# Design review: a minibinder against a putative acyl-CoA thioester hydrolase

The target was a bacterial putative acyl-CoA thioester hydrolase.

Target sequence: MKDLSPAIRTVPMPSDANANGDIFGGWLLSQMDIAGGVIAAKRCKGRCVTIAIEAMKFYKPVYIGDLVTIFASVSKVGKTSMTINIDAFSSRQTTGEEVRVTSGTFVYVAIDNLGKSRNVD

Starting binder: DEDEELWVRVTIEIEDEEGETLEAEFDMQVTLEMADNSHLILDAAFAKLGNGPNPEHRRLYDEGFDGRPKRLRFRIDPFRRPRR

Computed backbone of the complex, before any changes:
């Protein structure tokens, strides 16, 4: 399914969870945004900023102790924008089962040192 | 620019497991650190949603994220505002 090495591989900690042990969607979204930002920054060779998250879907929960693996790849490059498809998988600590937990499409814009949009290339 | 403030208009749409759409829209000022690290903008936006004074925003955070949303759409529209 994914052709690239993972952008992020991490384990959520107890501080990332609610009282029931479920990992907040905000934590996962933040990890996915970081993963996409790394890929986008490499593509535009510089600074970029997230301007949109599209079609983000949560399929299954993430638990404390899961090994979370996030893949990010460029799907489209405009003049100043980069569309990055991001998928997150969780490997369950007890069973080793790997499941897709979330997918989304993140849009980044290349910016200059003044924070204004610039051409990707 | 020292004479301008950087702001974002945040639009969030969450579809819960039952298909109900929950929405929030608000403006927030962006620091230089946040402009350099876009994930900090997302973090700050969710903190404002969950810890802010608007009860509908707090409900969206609690029911949408803690309740395991089915779908999420998030948009950040930057703009500049003259310093007063």
């Amino acid at each position: 399914m994914k052709d690239l090495s993972p952008a992020i591989r991490t384990v959520p900690m107890p501080s990332d969870a609610n009282a029931n042990g479920d990992i907040f969607g905000g934590w996962l979204l933040s990890q996915m945004d970081i993963a996409g930002g790394v890929i986008a920054a490499k593509r535009c060779k510089g600074r970029c900023v997230t301007i949109a998250i599209e079609a983000m879907k949560f399929y299954k929960p993430v638990y404390i102790g899961d090994l979370v693996t996030i893949f990010a790849s460029v799907s489209k490059v405009g003049k100043t924008s980069m569309t990055i498809n991001i998928d997150a998988f969780s490997s369950r600590q007890t069973t080793g089962e790997e499941v897709r937990v979330t997918s989304g499409t993140f849009v980044y814009v290349a910016i200059d040192n003044l924070g204004k949009s610039r051409n990707v290339d | 620019d020292e004479d301008e403030e950087l702001w974002v208009r945040v639009t969030i749409e969450i579809e819960d497991e039952e298909g109900e759409t929950l929405e929030a829209e608000f403006d927030m000022q962006v620091t230089l650190e946040m402009a350099d690290n876009s994930h900090l903008i997302l973090d700050a936006a969710f903190a404002k949603l969950g810890n802010g004074p608007n009860p509908e925003h707090r409900r969206l955070y609690d029911e949408g994220f803690d309740g395991r949303p089915k779908r999420l759409r998030f948009r950040i529209d930057p703009f500049r505002r003259p310093r007063r």

All structures and binding effects described here came from computation, and none was measured in an experiment.

## The binder's third strand and third helix

The first variant carried F74M, in the binder's third strand, and its predicted effect was positive. Both Phe74 and Met74 formed a backbone hydrogen bond with target Ile53 and rested their side chains against it. The slimmer, more flexible methionine may have fitted the space more easily, but the unchanged contacts did not explain the gain. This variant became the baseline.

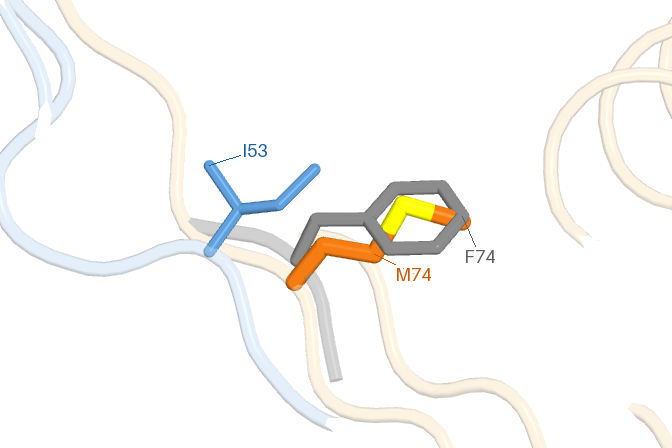
F74M beside target Ile53, with the old side chain in gray, the new one in orange and the target residue in blue. These views use one predicted model apiece and draw its polar contacts as dashes; the text counts only contacts that most of the models share.

F65I, in the third helix, left the modelled interface about as good as before. Phe65 had lain against target Phe24 and Gly26. Isoleucine gave up Phe24 but stayed against Gly26 and formed a backbone hydrogen bond with it, while binder Gly67 formed one with target Gly25. The new bonds may have offset the lost aromatic contact. The baseline kept Phe65.

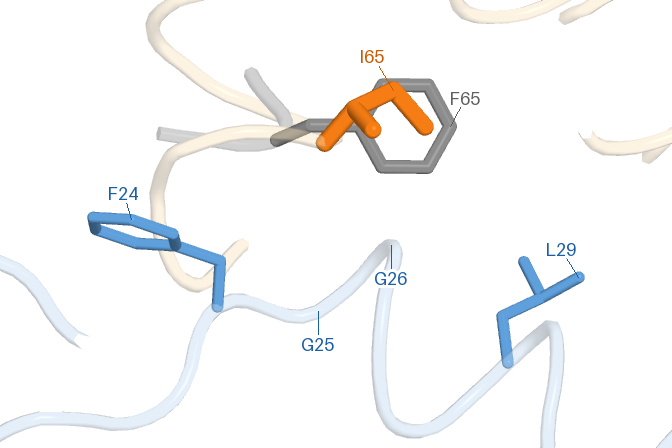
F65I with target Phe24, Gly25, Gly26 and Leu29.

With D66R, at the next position, the modelled interface improved. The backbone of Asp66 had hydrogen-bonded to target Asn18, whereas Arg66 lay against target Phe24, an aromatic ring well suited to arginine's long chain and flat, charged tip. Binder Phe65 lost its own contact with that ring, but it and Gly67 gained backbone hydrogen bonds with target Gly26 and Gly25, respectively. The benefit plausibly came from having these bonds while Phe24 remained covered. D66R was carried forward.

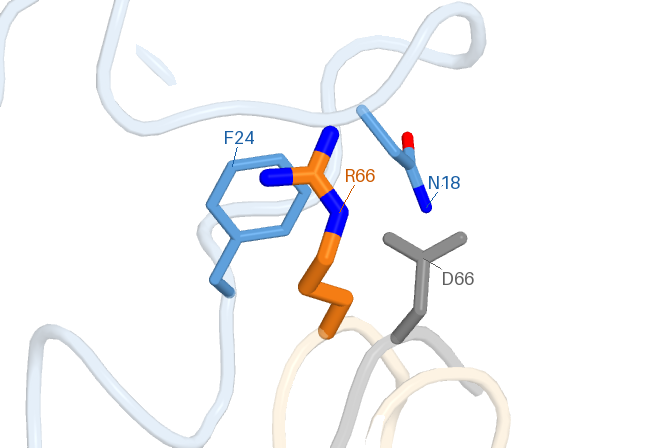
D66R with target Asn18 and Phe24.

L72R, back in the third strand, had a strongly negative predicted effect. Leu72 had sat among target Leu29, Ile53 and Met56 and paired its backbone with Met56. The arginine variant could not be placed reliably on the target, so it offered no contacts to compare. Forcing a charge into this hydrophobic patch was the likely cause, and the mutation was dropped.

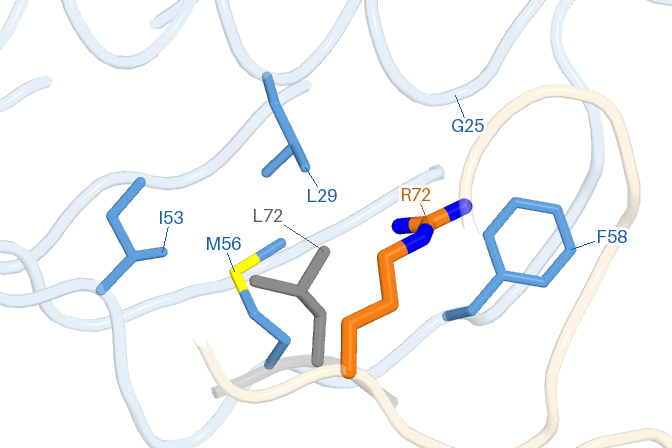
L72R with target Gly25, Leu29, Ile53, Met56 and Phe58.

The modelled interface deteriorated with R66Y. Tyrosine still met target Phe24, and it also touched target Asn18 and bonded to it through the backbone. Elsewhere, binder Asp36 settled against target Arg47, and binder Ser38 traded its hydrogen bond to target Cys48 for bonds to Asp33 and Thr50. However, the backbone bonds with target Gly25 and Gly26 disappeared. They had also been absent with aspartate, which suggested that arginine best supported this local backbone arrangement. Arg66 stayed.

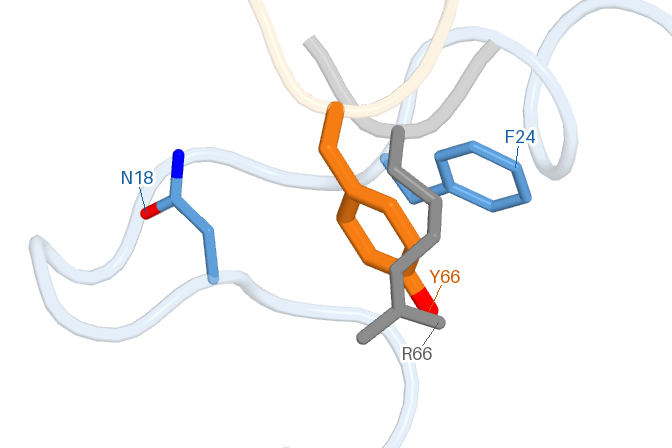
R66Y with target Asn18 and Phe24.

## The second helix

The predicted effect of D43S was neutral. Asp43 had hydrogen-bonded to target Ser30, while the shorter serine made no lasting contact with the target. Farther away, binder Arg68 gained a contact with target Phe58. The bond to Ser30 appeared dispensable, as polar contacts often are when water can replace them. The baseline was left unchanged.

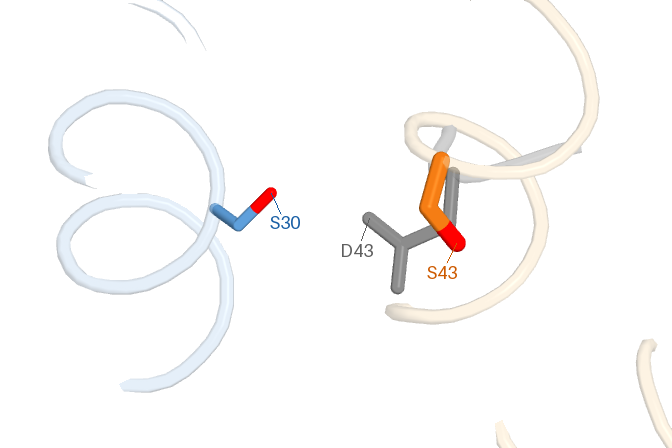
D43S with target Ser30.

S38L, earlier in the same helix, had a negative predicted effect. Ser38 had hydrogen-bonded to the backbone of target Cys48 and touched Val49. Leucine instead pressed against target Asp33 and Thr50, and binder Asp43 lost its bond to target Ser30. A bulky side chain with no hydrogen-bonding group was probably a poor match for these polar neighbours, and serine was retained.

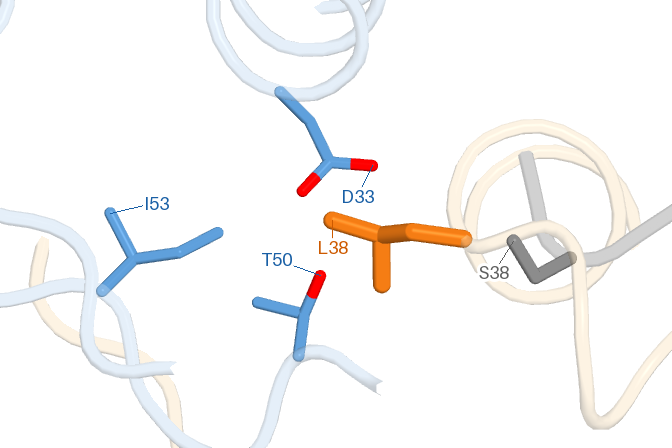
S38L with target Asp33, Thr50 and Ile53, the old binder superimposed on the new pose.

## The third strand and the loop before it

R75F made no appreciable difference to the prediction. From its place in the strand, Arg75 had only grazed target Ile51, Ala52 and Glu54, and phenylalanine made firmer contact with Ala52. Binder Ser38 moved its hydrogen bond from target Cys48 to Thr50, the backbone of binder His39 bonded to target Asp33, and binder Arg68 reached target Phe58. Meanwhile, binder Leu72 lost touch with target Ile53. These exchanges brought no net benefit, and the mutation was not kept.

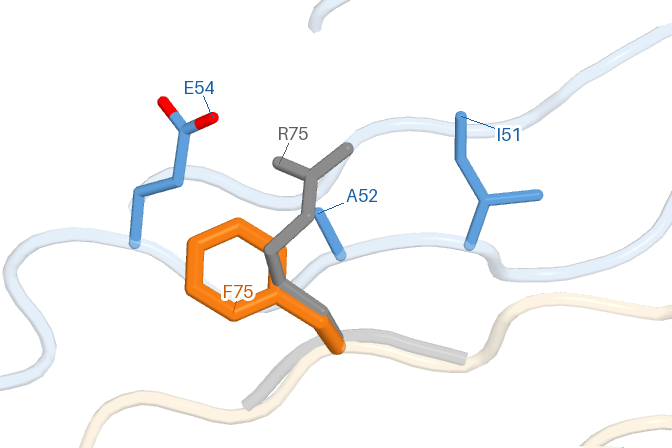
R75F with target Ile51, Ala52 and Glu54.

The modelled interface held steady with L72V. Valine preserved the backbone bond with target Met56 and the contacts with Leu29 and Met56, while meeting Phe58 in place of Ile53. Binder Ile41 and Pro69 gained contacts with target Val49 and Gly25, respectively, and binder Phe46 lost target Leu29. The patch thus seemed able to accommodate a smaller hydrophobic residue. Leu72 remained in the baseline.

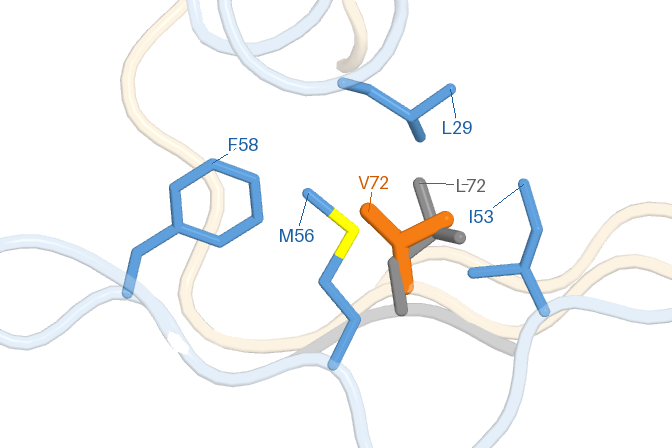
L72V with target Leu29, Ile53, Met56 and Phe58.

For R68N, in the loop, the predicted effect was also neutral. Arg68 had leaned on target Pro61, whereas asparagine hydrogen-bonded to target Asp22. Binder Ser38 again exchanged its bond to target Cys48 for one to Thr50, now also resting against it, and the backbone of binder His39 bonded to target Asp33. Either loop contact apparently served about equally well, and Arg68 stayed.

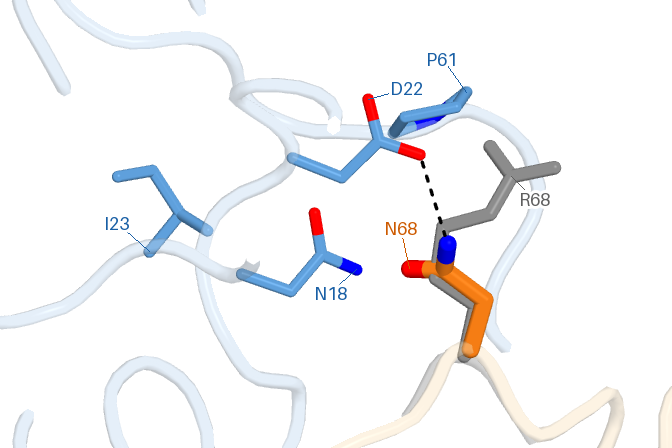
R68N with target Asn18, Asp22, Ile23 and Pro61.

## The first helix

With A35L, the modelled interface improved greatly. Ala35 had made no consistent contact, but the longer leucine reached target Val49. Binder Ser38 left target Cys48 and Val49 to sit against Thr50, hydrogen-bonding to both its side chain and its backbone. The bond from binder Asp43 to target Ser30 was lost.

Covering the hydrophobic Val49 with leucine was the likeliest source of the gain. The fuller engagement of Ser38 may have added to it, although a side-chain bond to Thr50 had appeared in earlier variants without any overall benefit. A35L joined the baseline.

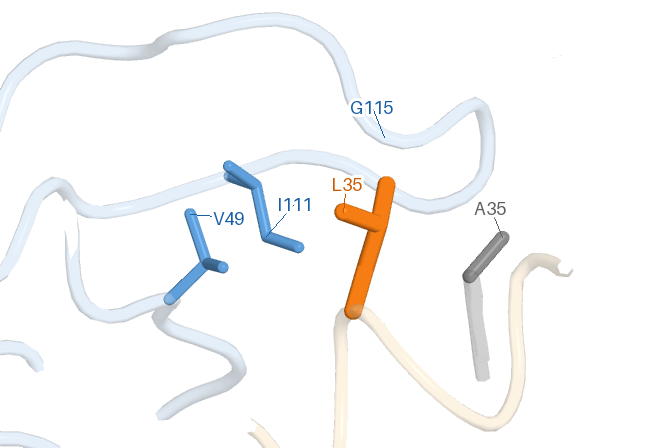
A35L with target Val49, Ile111 and Gly115.

Enlarging the same residue with L35F left the prediction essentially level. Phenylalanine kept the contact with target Val49 and extended to target Ile111. Taken with the alanine and leucine results, this suggested that reaching Val49 mattered and that further reach added little. Leu35 was retained.

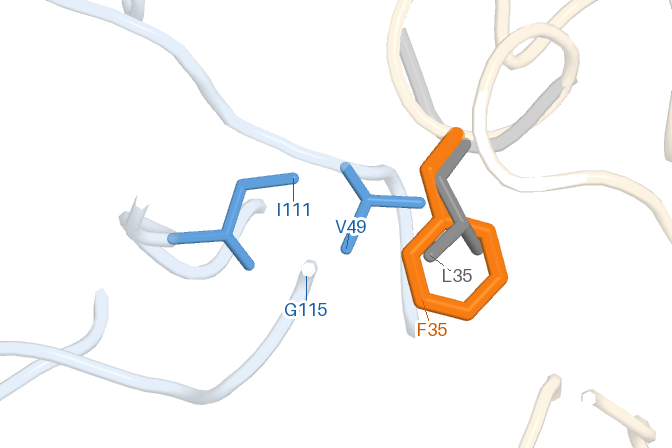
L35F with target Val49, Ile111 and Gly115.

## Along the paired strands

K70I had a neutral predicted effect. Lysine and isoleucine made the same backbone hydrogen bond with target Phe58. Because this position engaged the target through its main chain, the identity of the side chain probably mattered little. The baseline kept Lys70.

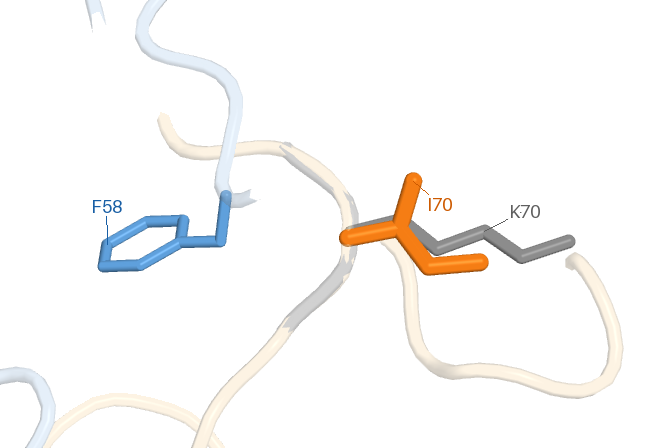
K70I with target Phe58.

The modelled interface neither improved nor deteriorated with L72M. In this baseline, Leu72 touched target Leu29 and Met56. Methionine touched Leu29 and Phe58 and preserved the backbone bond with Met56. Like valine, and unlike arginine, it offered a nonpolar surface, which seemed more important here than exact shape. The mutation was not carried forward.

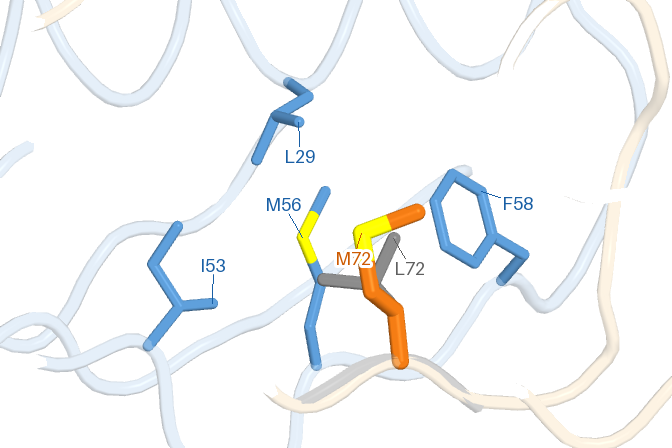
L72M with target Leu29, Ile53, Met56 and Phe58.

Farther along the strand, the predicted effect of I76F was negative. Both residues formed a backbone hydrogen bond with target Ile51 and lay against its side chain, so the contacts did not account for the loss. The compact, beta-branched isoleucine may simply have suited this strand position better than a ring. Ile76 stayed.

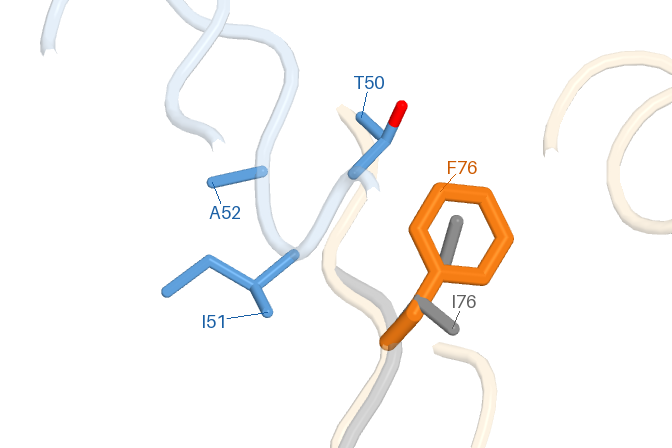
I76F with target Thr50, Ile51 and Ala52.

## The second helix near target Asp33

S38N caused the modelled interface to deteriorate. Serine's hydrogen bonds to target Thr50 were lost, and asparagine only brushed target Asp33, Cys48, Val49, Thr50 and Tyr108. Binder Leu32 gained a contact with target Leu114, but binder His39 and Leu72 lost theirs with target Ser30 and Leu29, respectively. Since both leucine and asparagine fared worse than serine, the site appeared to favor a small hydroxyl-bearing residue, with polarity alone being insufficient. Ser38 was kept.

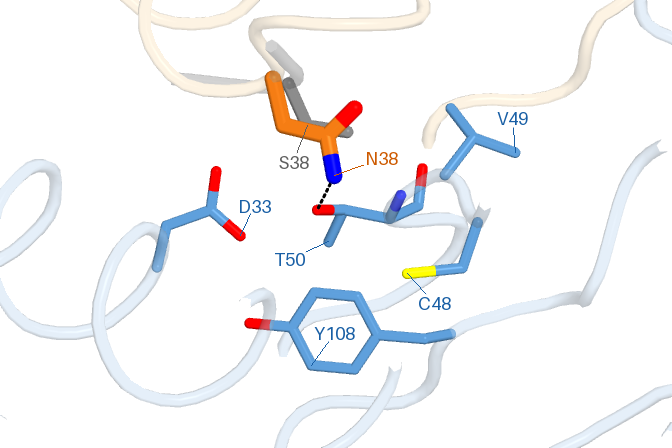
S38N with target Asp33, Cys48, Val49, Thr50 and Tyr108.

At the adjacent position, H39D had a negative predicted effect. His39 had rested against target Ser30 and Ile34, with its backbone bonded to target Asp33, and aspartate kept only the Ile34 contact. Binder Ser38 lost its packing against target Thr50 and its bond to that residue's backbone, and binder Leu42 lost target Leu29. A new bond from Ser38 to target Asp33 and a contact between binder Leu32 and target Leu114 did not compensate. Removing the ring and placing a negative charge near Asp33 may both have contributed. The mutation was dropped.

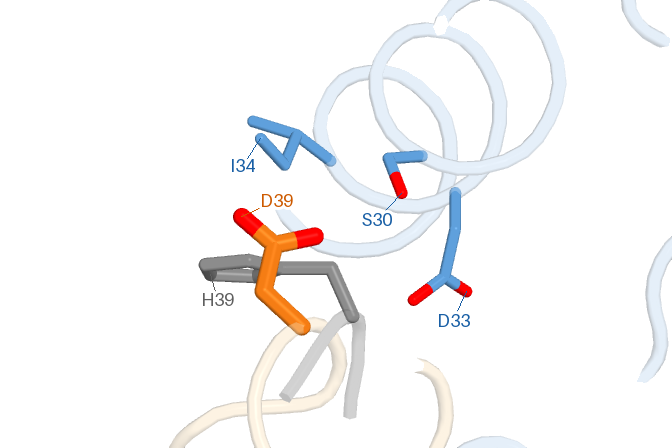
H39D with target Ser30, Asp33 and Ile34.

## The interface as a whole

The best design was F74M/D66R/A35L. Its interface was modelled with confidence, and the combined predicted effect relative to the starting binder was strongly positive.

Final binder: DEDEELWVRVTIEIEDEEGETLEAEFDMQVTLEMLDNSHLILDAAFAKLGNGPNPEHRRLYDEGFRGRPKRLRMRIDPFRRPRR

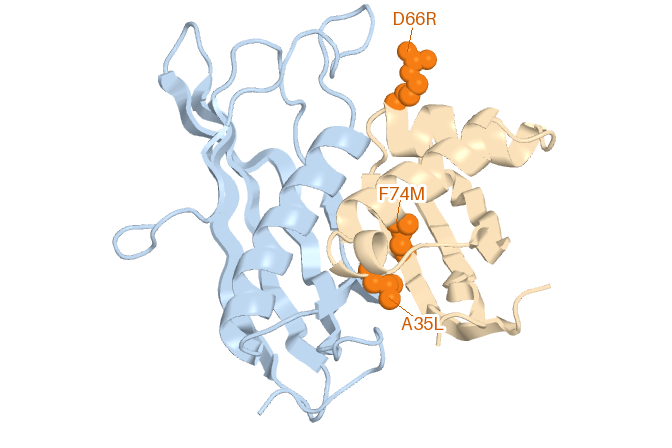
The final complex, with the target in pale blue, the binder in pale orange and the side chains of F74M/D66R/A35L as orange spheres.

The predictions favored a binder that paired a strand with the target and covered the neighbouring hydrophobic surface with helices. Binder positions 70, 72, 74 and 76 made backbone hydrogen bonds with target Phe58, Met56, Ile53 and Ile51, respectively. Position 72 called for a nonpolar side chain, with leucine, valine and methionine about equal. Methionine at 74 and isoleucine at 76 were each preferred to phenylalanine.

In the binder's helices, the predictions favored leucine or phenylalanine at 35 to reach target Val49, serine at 38 to bond with target Thr50, and histidine at 39 against target Ser30 and Ile34. Arginine was preferred at 66, lying on target Phe24 while the adjoining backbone bonded to target Gly25 and Gly26. Binder Leu42 and Phe46 covered target Leu29, and binder Asp36 formed a salt bridge with target Arg47, although these positions were never varied. Binder positions 43, 65, 68, 70 and 75 each tolerated the one substitution tried.

The predictions argued against alanine at 35, larger residues at 38, aspartate at 39, and aspartate or tyrosine at 66. Above all, they argued against putting a charged residue such as arginine into the hydrophobic patch facing position 72.